# A nanobody against a bacterial pentapeptide repeat protein

The starting design was a nanobody of 122 residues, set against loops of a bacterial pentapeptide repeat-containing protein. All structures and outcomes described here came from computational prediction, and none was tested by experiment.

Target sequence: MAENYSHQDMRGKDLSGKDLRGVDASYCHFEGANLEGANLSSGMLYGAYLTGANLTRARLRYVNMTYGELAGANLTDADLTGSILTGANMEGTILTGAILTDMIGYQPPEAEA

Starting nanobody: QVQLQESGGGLVQAGGSLRLSCAASGNIRNVLLMGWYRQAPGKERELVAGIVNYRFPIYADSVKGRFTISRDNAKNTVYLQMNSLKPEDTAVYYCAVEQEDDDDIGSDDEYWGQGTQVTVSS

The two are predicted to dock like this:
Amino acid sequence: MAENYSHQDMRGKDLSGKDLRGVDASYCHFEGANLEGANLSSGMLYGAYLTGANLTRARLRYVNMTYGELAGANLTDADLTGSILTGANMEGTILTGAILTDMIGYQPPEAEA
Amino acid sequence: QVQLQESGGGLVQAGGSLRLSCAASGNIRNVLLMGWYRQAPGKERELVAGIVNYRFPIYADSVKGRFTISRDNAKNTVYLQMNSLKPEDTAVYYCAVEQEDDDDIGSDDEYWGQGTQVTVSS
């Protein structure tokens, strides 16, 4: 059963390694949360707040992050295949080693690709 | 095992329409994506459209507004309605299913159809 975090406050929470596939996390507050190695694939994160979140090695395949706030988020080695980033704030995100195949609505800087 | 059978390709003039279908059979579990990729000569295979987790459609920016993905009530067949076709849509189109193994989180099983040629002439 998919988790429902819509509009919830998860700031600073340790969610590392958690199976969150298909999660409904629209407008959820993940600022500073630890999502290292979490599996968020097929999740709905529309408008979610991920500023400064640790998403190192997270699985984010086909995640809807439309209008997400990802400023300063750490996506090192994350798998973003097929994710929707239309209108997302990606300022200062760390994309080192990330898989960026088939992303929608965002074109990463050349050095990060 | 999942088996995929595509149909519906062909030759069409620019501005025309085609409808692709893909019937899936076998052990379909934990689906992340069921949809369509395409590959033009000299290019990498790219996502065209898919239904994510049986919940919501996604579309590549290049086809948004022109292509519509749908699934029949039996859940084992997807369709790609391709309208307002352009020469740059010319490619082999592949149906794909991506599913995740419950026992090996992070390990994906990818299944592909044989491909169907779509050719859009000027």

Residues are numbered sequentially along each chain, without an antibody numbering scheme. In CDR3, the binder's E98, E100 and D108 formed salt bridges with a basic patch made of target R21, R59 and R61. Target Y62 lay against binder L32, L33 and V52 and hydrogen-bonded to binder Y37 and E98. In CDR2, binder F56 rested on target M44 and N64, and binder I58 on target I84 and I104. The framework reached target D102 and G105.

Every change was made in the binder, and each trial was compared with its parent, the best design up to that point.

## CDR3 beside target R21

In trial 1, D102T produced no net change in predicted binding. The binder's aspartate only grazed target R21, and so did the threonine. A negative charge near an arginine may add little without a steady pairing. The parent was kept.

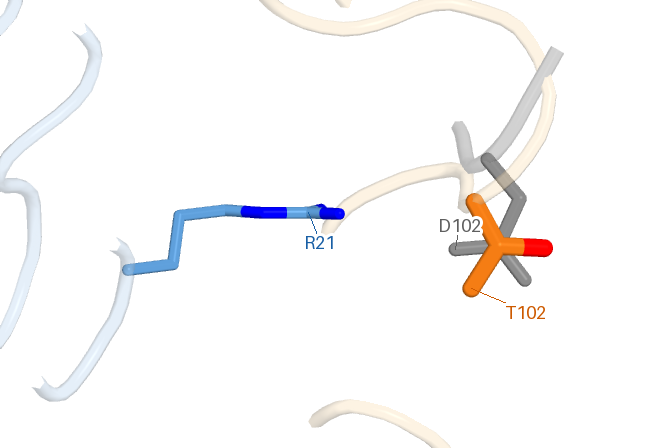
The D102T change beside target R21, with the old side chain in gray, the new one in orange and the target in blue. In every panel, a dashed line is a polar contact in that particular model; a bond that most other predictions lack is treated as absent in the text.

For E100K, in trial 2, the predicted verdict was favorable. The glutamate had formed salt bridges with target R21 and R59 and a hydrogen bond to target N39. The lysine gave these up and lay against R21, despite their like charges.

The surroundings shifted too. Binder L32 moved from target Y62 to R21 and made a backbone hydrogen bond to target S42, while binder N53 lost its hold on S42. The backbone of binder I105 gained a hydrogen bond to target N39. This rearrangement may have outweighed the lost salt bridges, and E100K was carried forward.

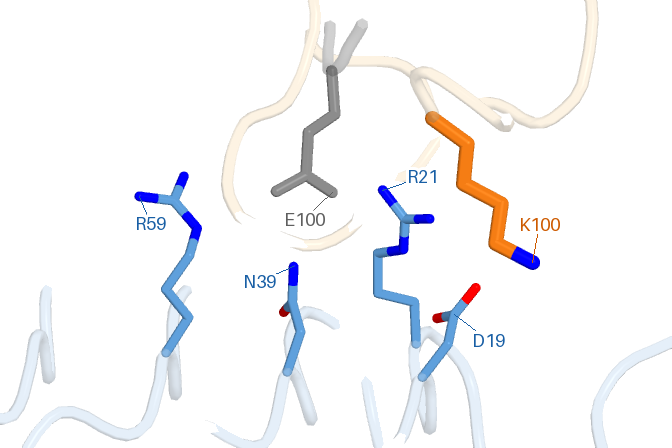
The E100K change with target D19, R21, N39 and R59.

## CDR2 and target N64

The variant in trial 3, with R55D, F56Y and Y59N, was predicted to bind better than the parent. Binder F56 had rested on target M44, whereas the tyrosine lay against target N64 and I84 and hydrogen-bonded to N64. Position 55 had no lasting contact before or after, and position 59 only brushed target I104.

A ring with a hydroxyl plausibly suited this partly polar surface, but the share of each change was unknown. All three were carried forward.

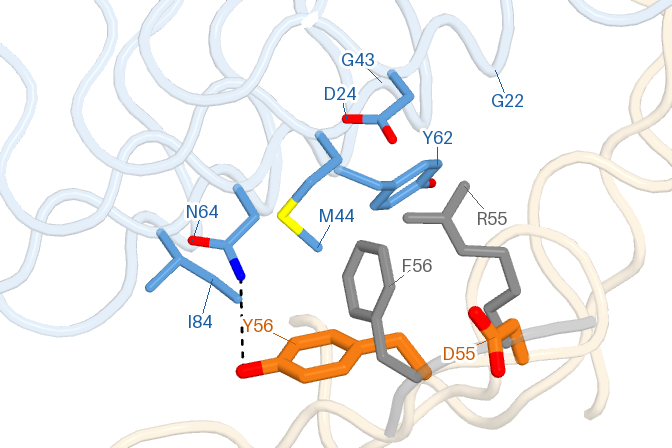
The F56Y and R55D changes near target G22, M44, N64 and I84.

## The basic patch and the surface around target Y62

In trial 4, the binder with D108Y was predicted to fall far short of the parent. The aspartate had paired with target R21 and R59. Tyrosine is bulkier and uncharged, so it could not have supplied those salt bridges. The variant could not be placed on the target with confidence, leaving its contacts unknown, and it was set aside.

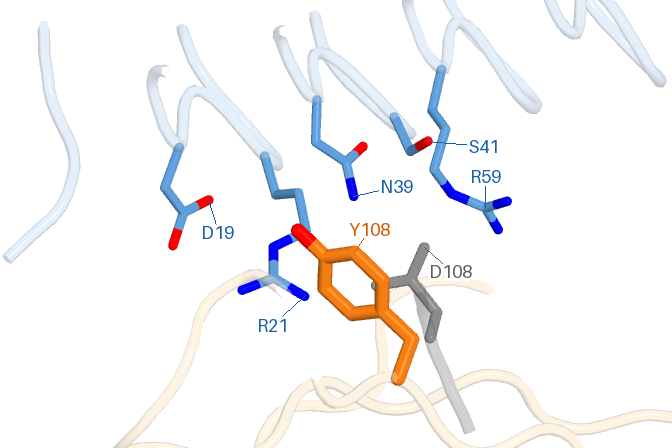
The D108Y change, laid onto the parent's pose, near target R21, N39 and R59.

Trial 5 combined L32I, V52Y and N53L, which appeared to hurt predicted binding severely. In the parent, binder L32 lay against target R21 and S42, V52 sat against target S42 and Y62, and N53 skimmed target G22 and S42. No reliable pose emerged for the variant. A tyrosine might have crowded the space that valine filled, but any of the changes could have contributed, and none was kept.

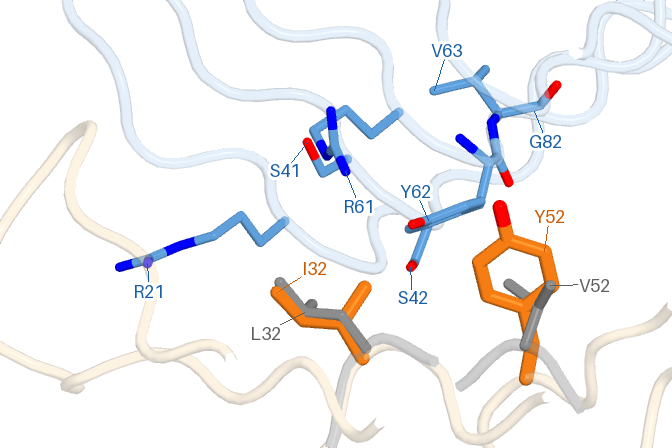
The L32I and V52Y changes, laid onto the parent's pose, near target R21, S42 and Y62.

The effect of N59Y, E98D and K100A in trial 6 was a large reduction in predicted binding. Yet the aspartate at 98 kept the glutamate's salt bridge to target R61 and its contacts with target Y62. Alanine still touched target R21, and position 59 still brushed target I104.

Elsewhere, binder D108 exchanged target R21 for R61, and binder L47 came away from Y62. Shorter side chains may have shifted the fit, although these modest differences did not explain so large a loss. The parent stood.

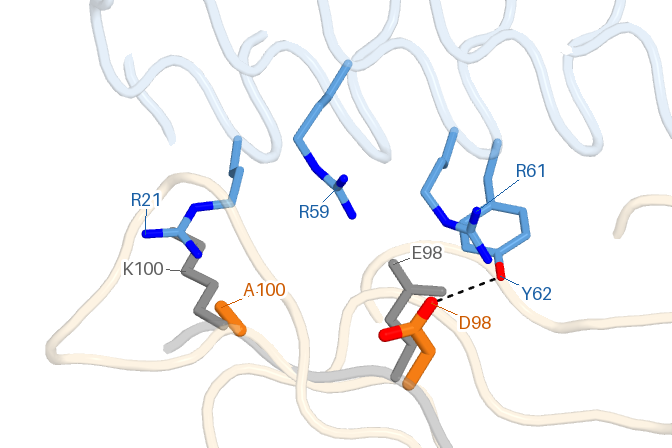
The E98D and K100A changes with target R21, R59, R61 and Y62.

Introduced into the parent in trial 7, G106R produced a gain in predicted binding. Glycine and arginine alike made only glancing contact with target R59, so the contacts did not explain the gain. Replacing a flexible glycine might have restrained the loop, but that remained conjecture. G106R was carried forward.

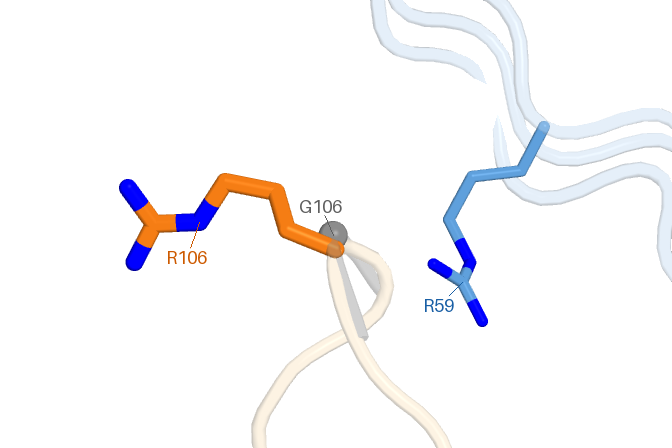
The G106R change beside target R59.

For L33I, E98D and S107N, in trial 8, the predicted verdict was strongly unfavorable. Binder E98 had bridged target R59 and R61 and hydrogen-bonded to target Y62. The aspartate, shorter by a methylene group, scarcely reached R61 and Y62, and binder V52 also lost Y62.

Isoleucine at 33 kept the leucine's contact with Y62, and position 107 stayed marginal. Lost reach at 98 was a plausible cause, though it was not isolated. The changes were discarded.

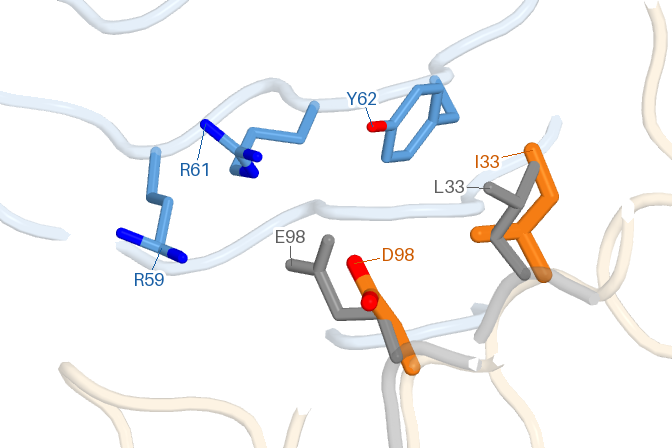
The E98D and L33I changes with target R59, R61 and Y62.

## CDR3 along the edge of the site

The D104G variant of trial 9 was predicted to bind worse. The binder's aspartate had hardly touched target R21. The glycine made a backbone hydrogen bond to that arginine, but binder D101 lost its own, so one bond merely replaced another. Added flexibility or the loss of negative charge may have been the cost. D104 stayed.

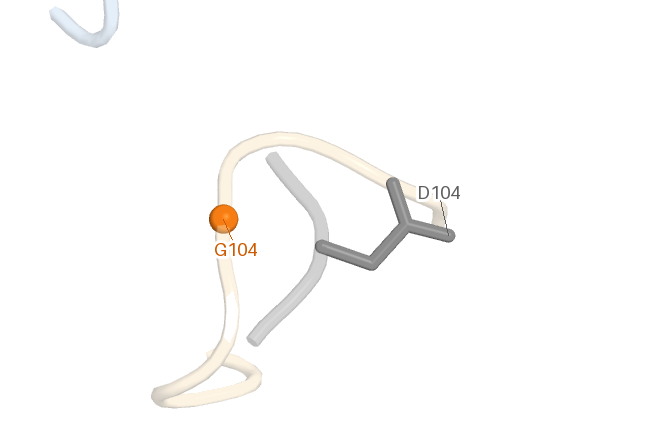
The D104G change, with no target residue near enough to be drawn.

In trial 10, the binder with I105V matched the parent in predicted binding. Isoleucine had lain across target G17, D19 and R21. Valine reached only D19 but preserved the backbone hydrogen bond to target N39, which suggested that the extra side-chain contact was dispensable. The parent was retained.

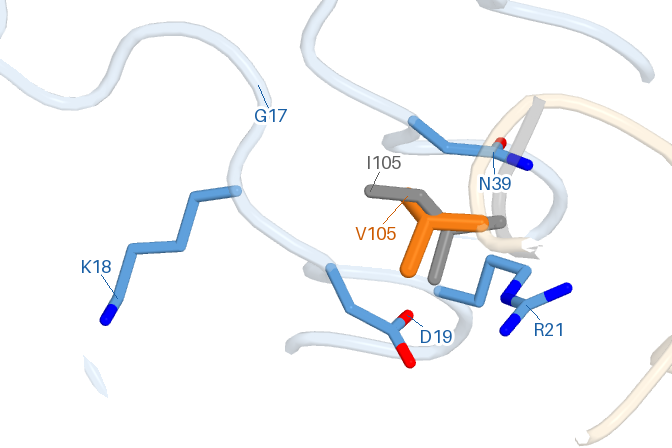
The I105V change with target G17, D19, R21 and N39.

## The target's arginines and their partners

Trial 11 brought together N30S, K100F and E110Y, which seemed to harm predicted binding greatly. Binder E110 had formed a salt bridge with target R61, whereas the tyrosine offered a hydrogen bond and packing. Phenylalanine at 100 touched target R21 as lysine had, and position 30 remained out of steady contact.

Binder L32 also slid from target R21 and S42 to S41. Either this shift or the lost charge pair could have mattered, and none of the changes was kept.

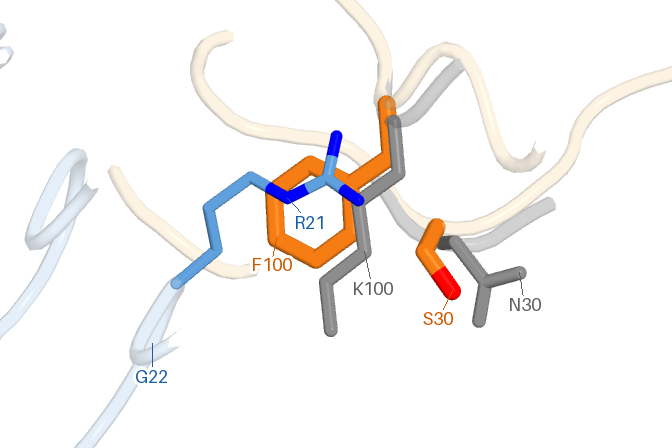
The K100F and N30S changes near target R21 and G22.

The effect of E98W in trial 12 was a steep drop in predicted binding. Tryptophan lay against target R61, but the glutamate's salt bridges to target R59 and R61 and its hydrogen bond to target Y62 were gone. Binder L47 lost Y62 as well, and binder D101 lost its bond to target R21. A large neutral ring appeared to be a poor substitute for a well-placed carboxylate. E98 stayed.

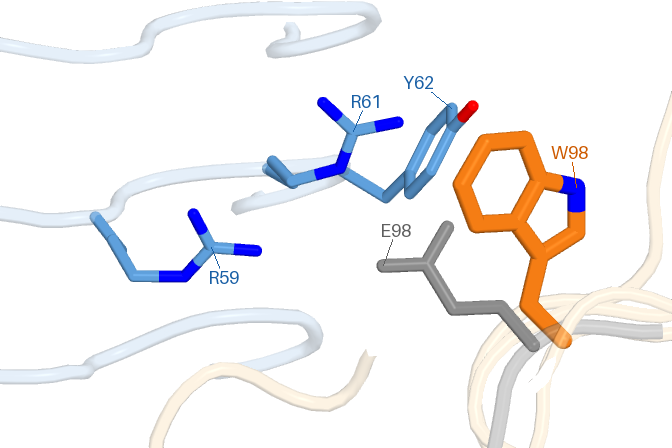
The E98W change with target R59, R61 and Y62.

Placed in the parent in trial 13, D101W produced a large loss in predicted binding. The backbone of binder D101 had hydrogen-bonded to target R21, while the tryptophan found no steady partner. Binder I105 left R21, and binder V52 left target S42.

New contacts from binder N53 to S42, and from binder Y54 to the backbone of target G22 and D24, did not compensate. Since the original bond came from the backbone, the substitution may have acted through loop shape. It was dropped.

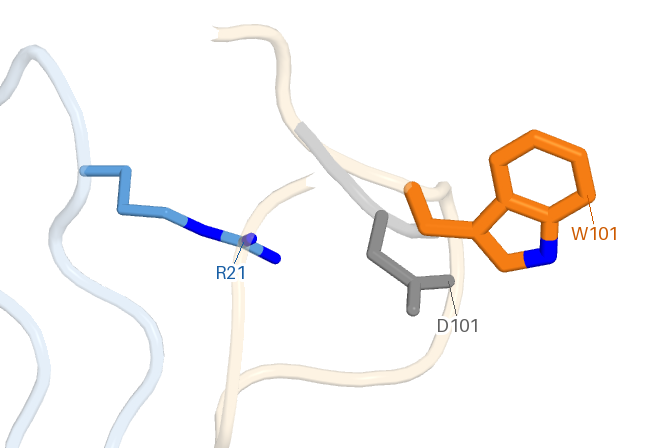
The D101W change beside target R21.

## CDR2 over target M44 and I84, and the CDR3 contacts

For Y56K, I58V and D108E, in trial 14, the predicted verdict was heavily unfavorable. Binder Y56 now lay on target M44 and N64, and lysine kept only M44. Valine at 58 kept target I84 but lost target I104. Glutamate at 108 retained target N39 and R59 but lost the salt bridge to target R21.

Binder D101 also lost R21, while binder R106 gained a hydrogen bond to the backbone of target G37. With contacts thinned in both loops, no single change could be blamed. The parent stood.

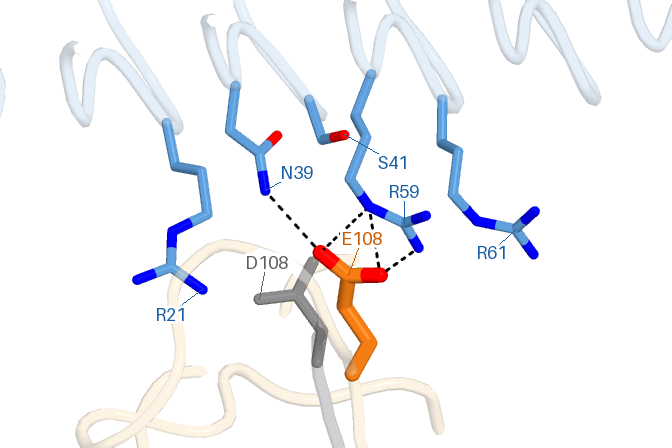
The D108E change with target R21, N39, R59 and R61.

Trial 15 repeated N59Y, E98D and K100A on the parent that now carried R106, and the variant was predicted to bind far worse. Aspartate at 98 held target R61 and Y62 but lost target R59. The contacts at binder positions 59 and 100 were unchanged.

Binder L32 swung from target R21 to Y62, and binder L47 again left Y62. Every combination containing E98D had now fared badly, which cast suspicion on it without proving it responsible. The changes were not kept.

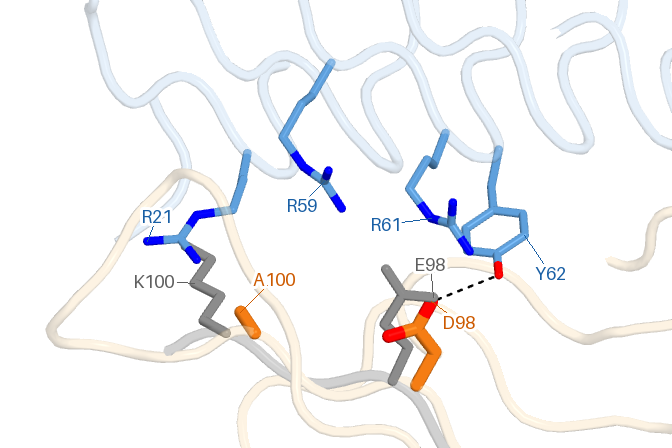
The E98D and K100A changes with target R21, R59, R61 and Y62.

In trial 16, the binder with Y56V underperformed the parent in the prediction. Valine hardly reached target M44 and lost target N64. Binder N53 replaced V52 against target S42, and binder Y54 hydrogen-bonded to the backbone of target G22. In this setting, the shifted loop apparently did not make up for the ring's contacts. Y56 stayed.

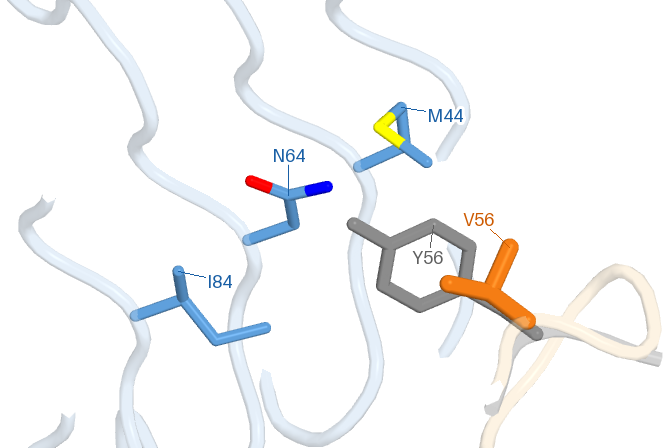
The Y56V change with target M44, N64 and I84.

Trial 17 combined V52I, Y56S and I105V, which appeared neutral for predicted binding. Serine at 56 had no steady contact, isoleucine at 52 kept target Y62 but lost target S42, and valine at 105 again kept target D19 and N39. Binder N53 and Y54 engaged S42 and G22 as in the preceding trial.

The ring at 56 was therefore not indispensable. Serine or the larger residue at 52 may have better suited the shifted loop, but the contacts did not settle why this variant held up. The parent was retained.

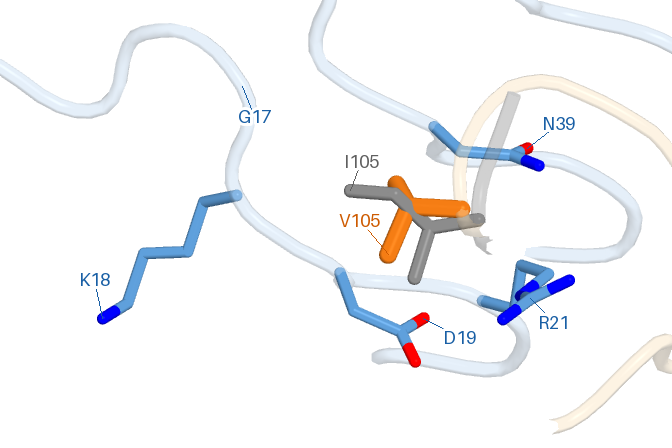
The I105V change with target G17, D19, R21 and N39.

## The interface as a whole

The best design was the one from trial 7, carrying R55D, F56Y, Y59N, E100K and G106R. It was predicted to bind far better than the starting design, with moderate confidence in the modelled interface.

Final nanobody: QVQLQESGGGLVQAGGSLRLSCAASGNIRNVLLMGWYRQAPGKERELVAGIVNYDYPINADSVKGRFTISRDNAKNTVYLQMNSLKPEDTAVYYCAVEQKDDDDIRSDDEYWGQGTQVTVSS

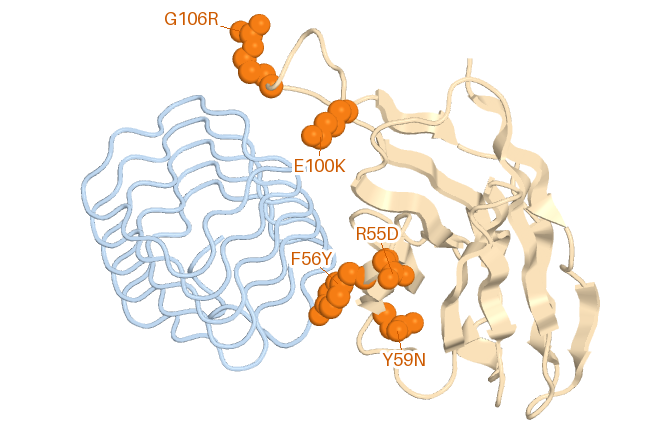
The whole final complex, with the target in pale blue, the binder in pale orange and the side chains that differ from the start as orange spheres.

The predictions favored well-placed acidic side chains against the target's arginines: glutamate at binder position 98 for R59, R61 and nearby Y62, and aspartate at 108 for R21 and R59. Binder E110 also paired with R61, though it was never changed alone. Extra negative charge was not always favored, since lysine did better than glutamate at 100. Arginine did better than glycine at 106, for reasons the contacts left open.

Around these charge pairs, the favored design placed aliphatic side chains at binder positions 32, 33, 47 and 52 against target R21, S42 and Y62, with binder Y37 hydrogen-bonding to Y62 and binder I58 covering target I84 and I104. Tyrosine at 56 was preferred to valine over target M44 and N64, although serine was tolerated alongside other changes. Threonine at binder 102 and valine at binder 105 made little difference.

The predictions argued against bulky aromatic residues at binder positions 98, 101 and 108, and against glycine at 104. Less directly, they argued against shortening the glutamate at 98.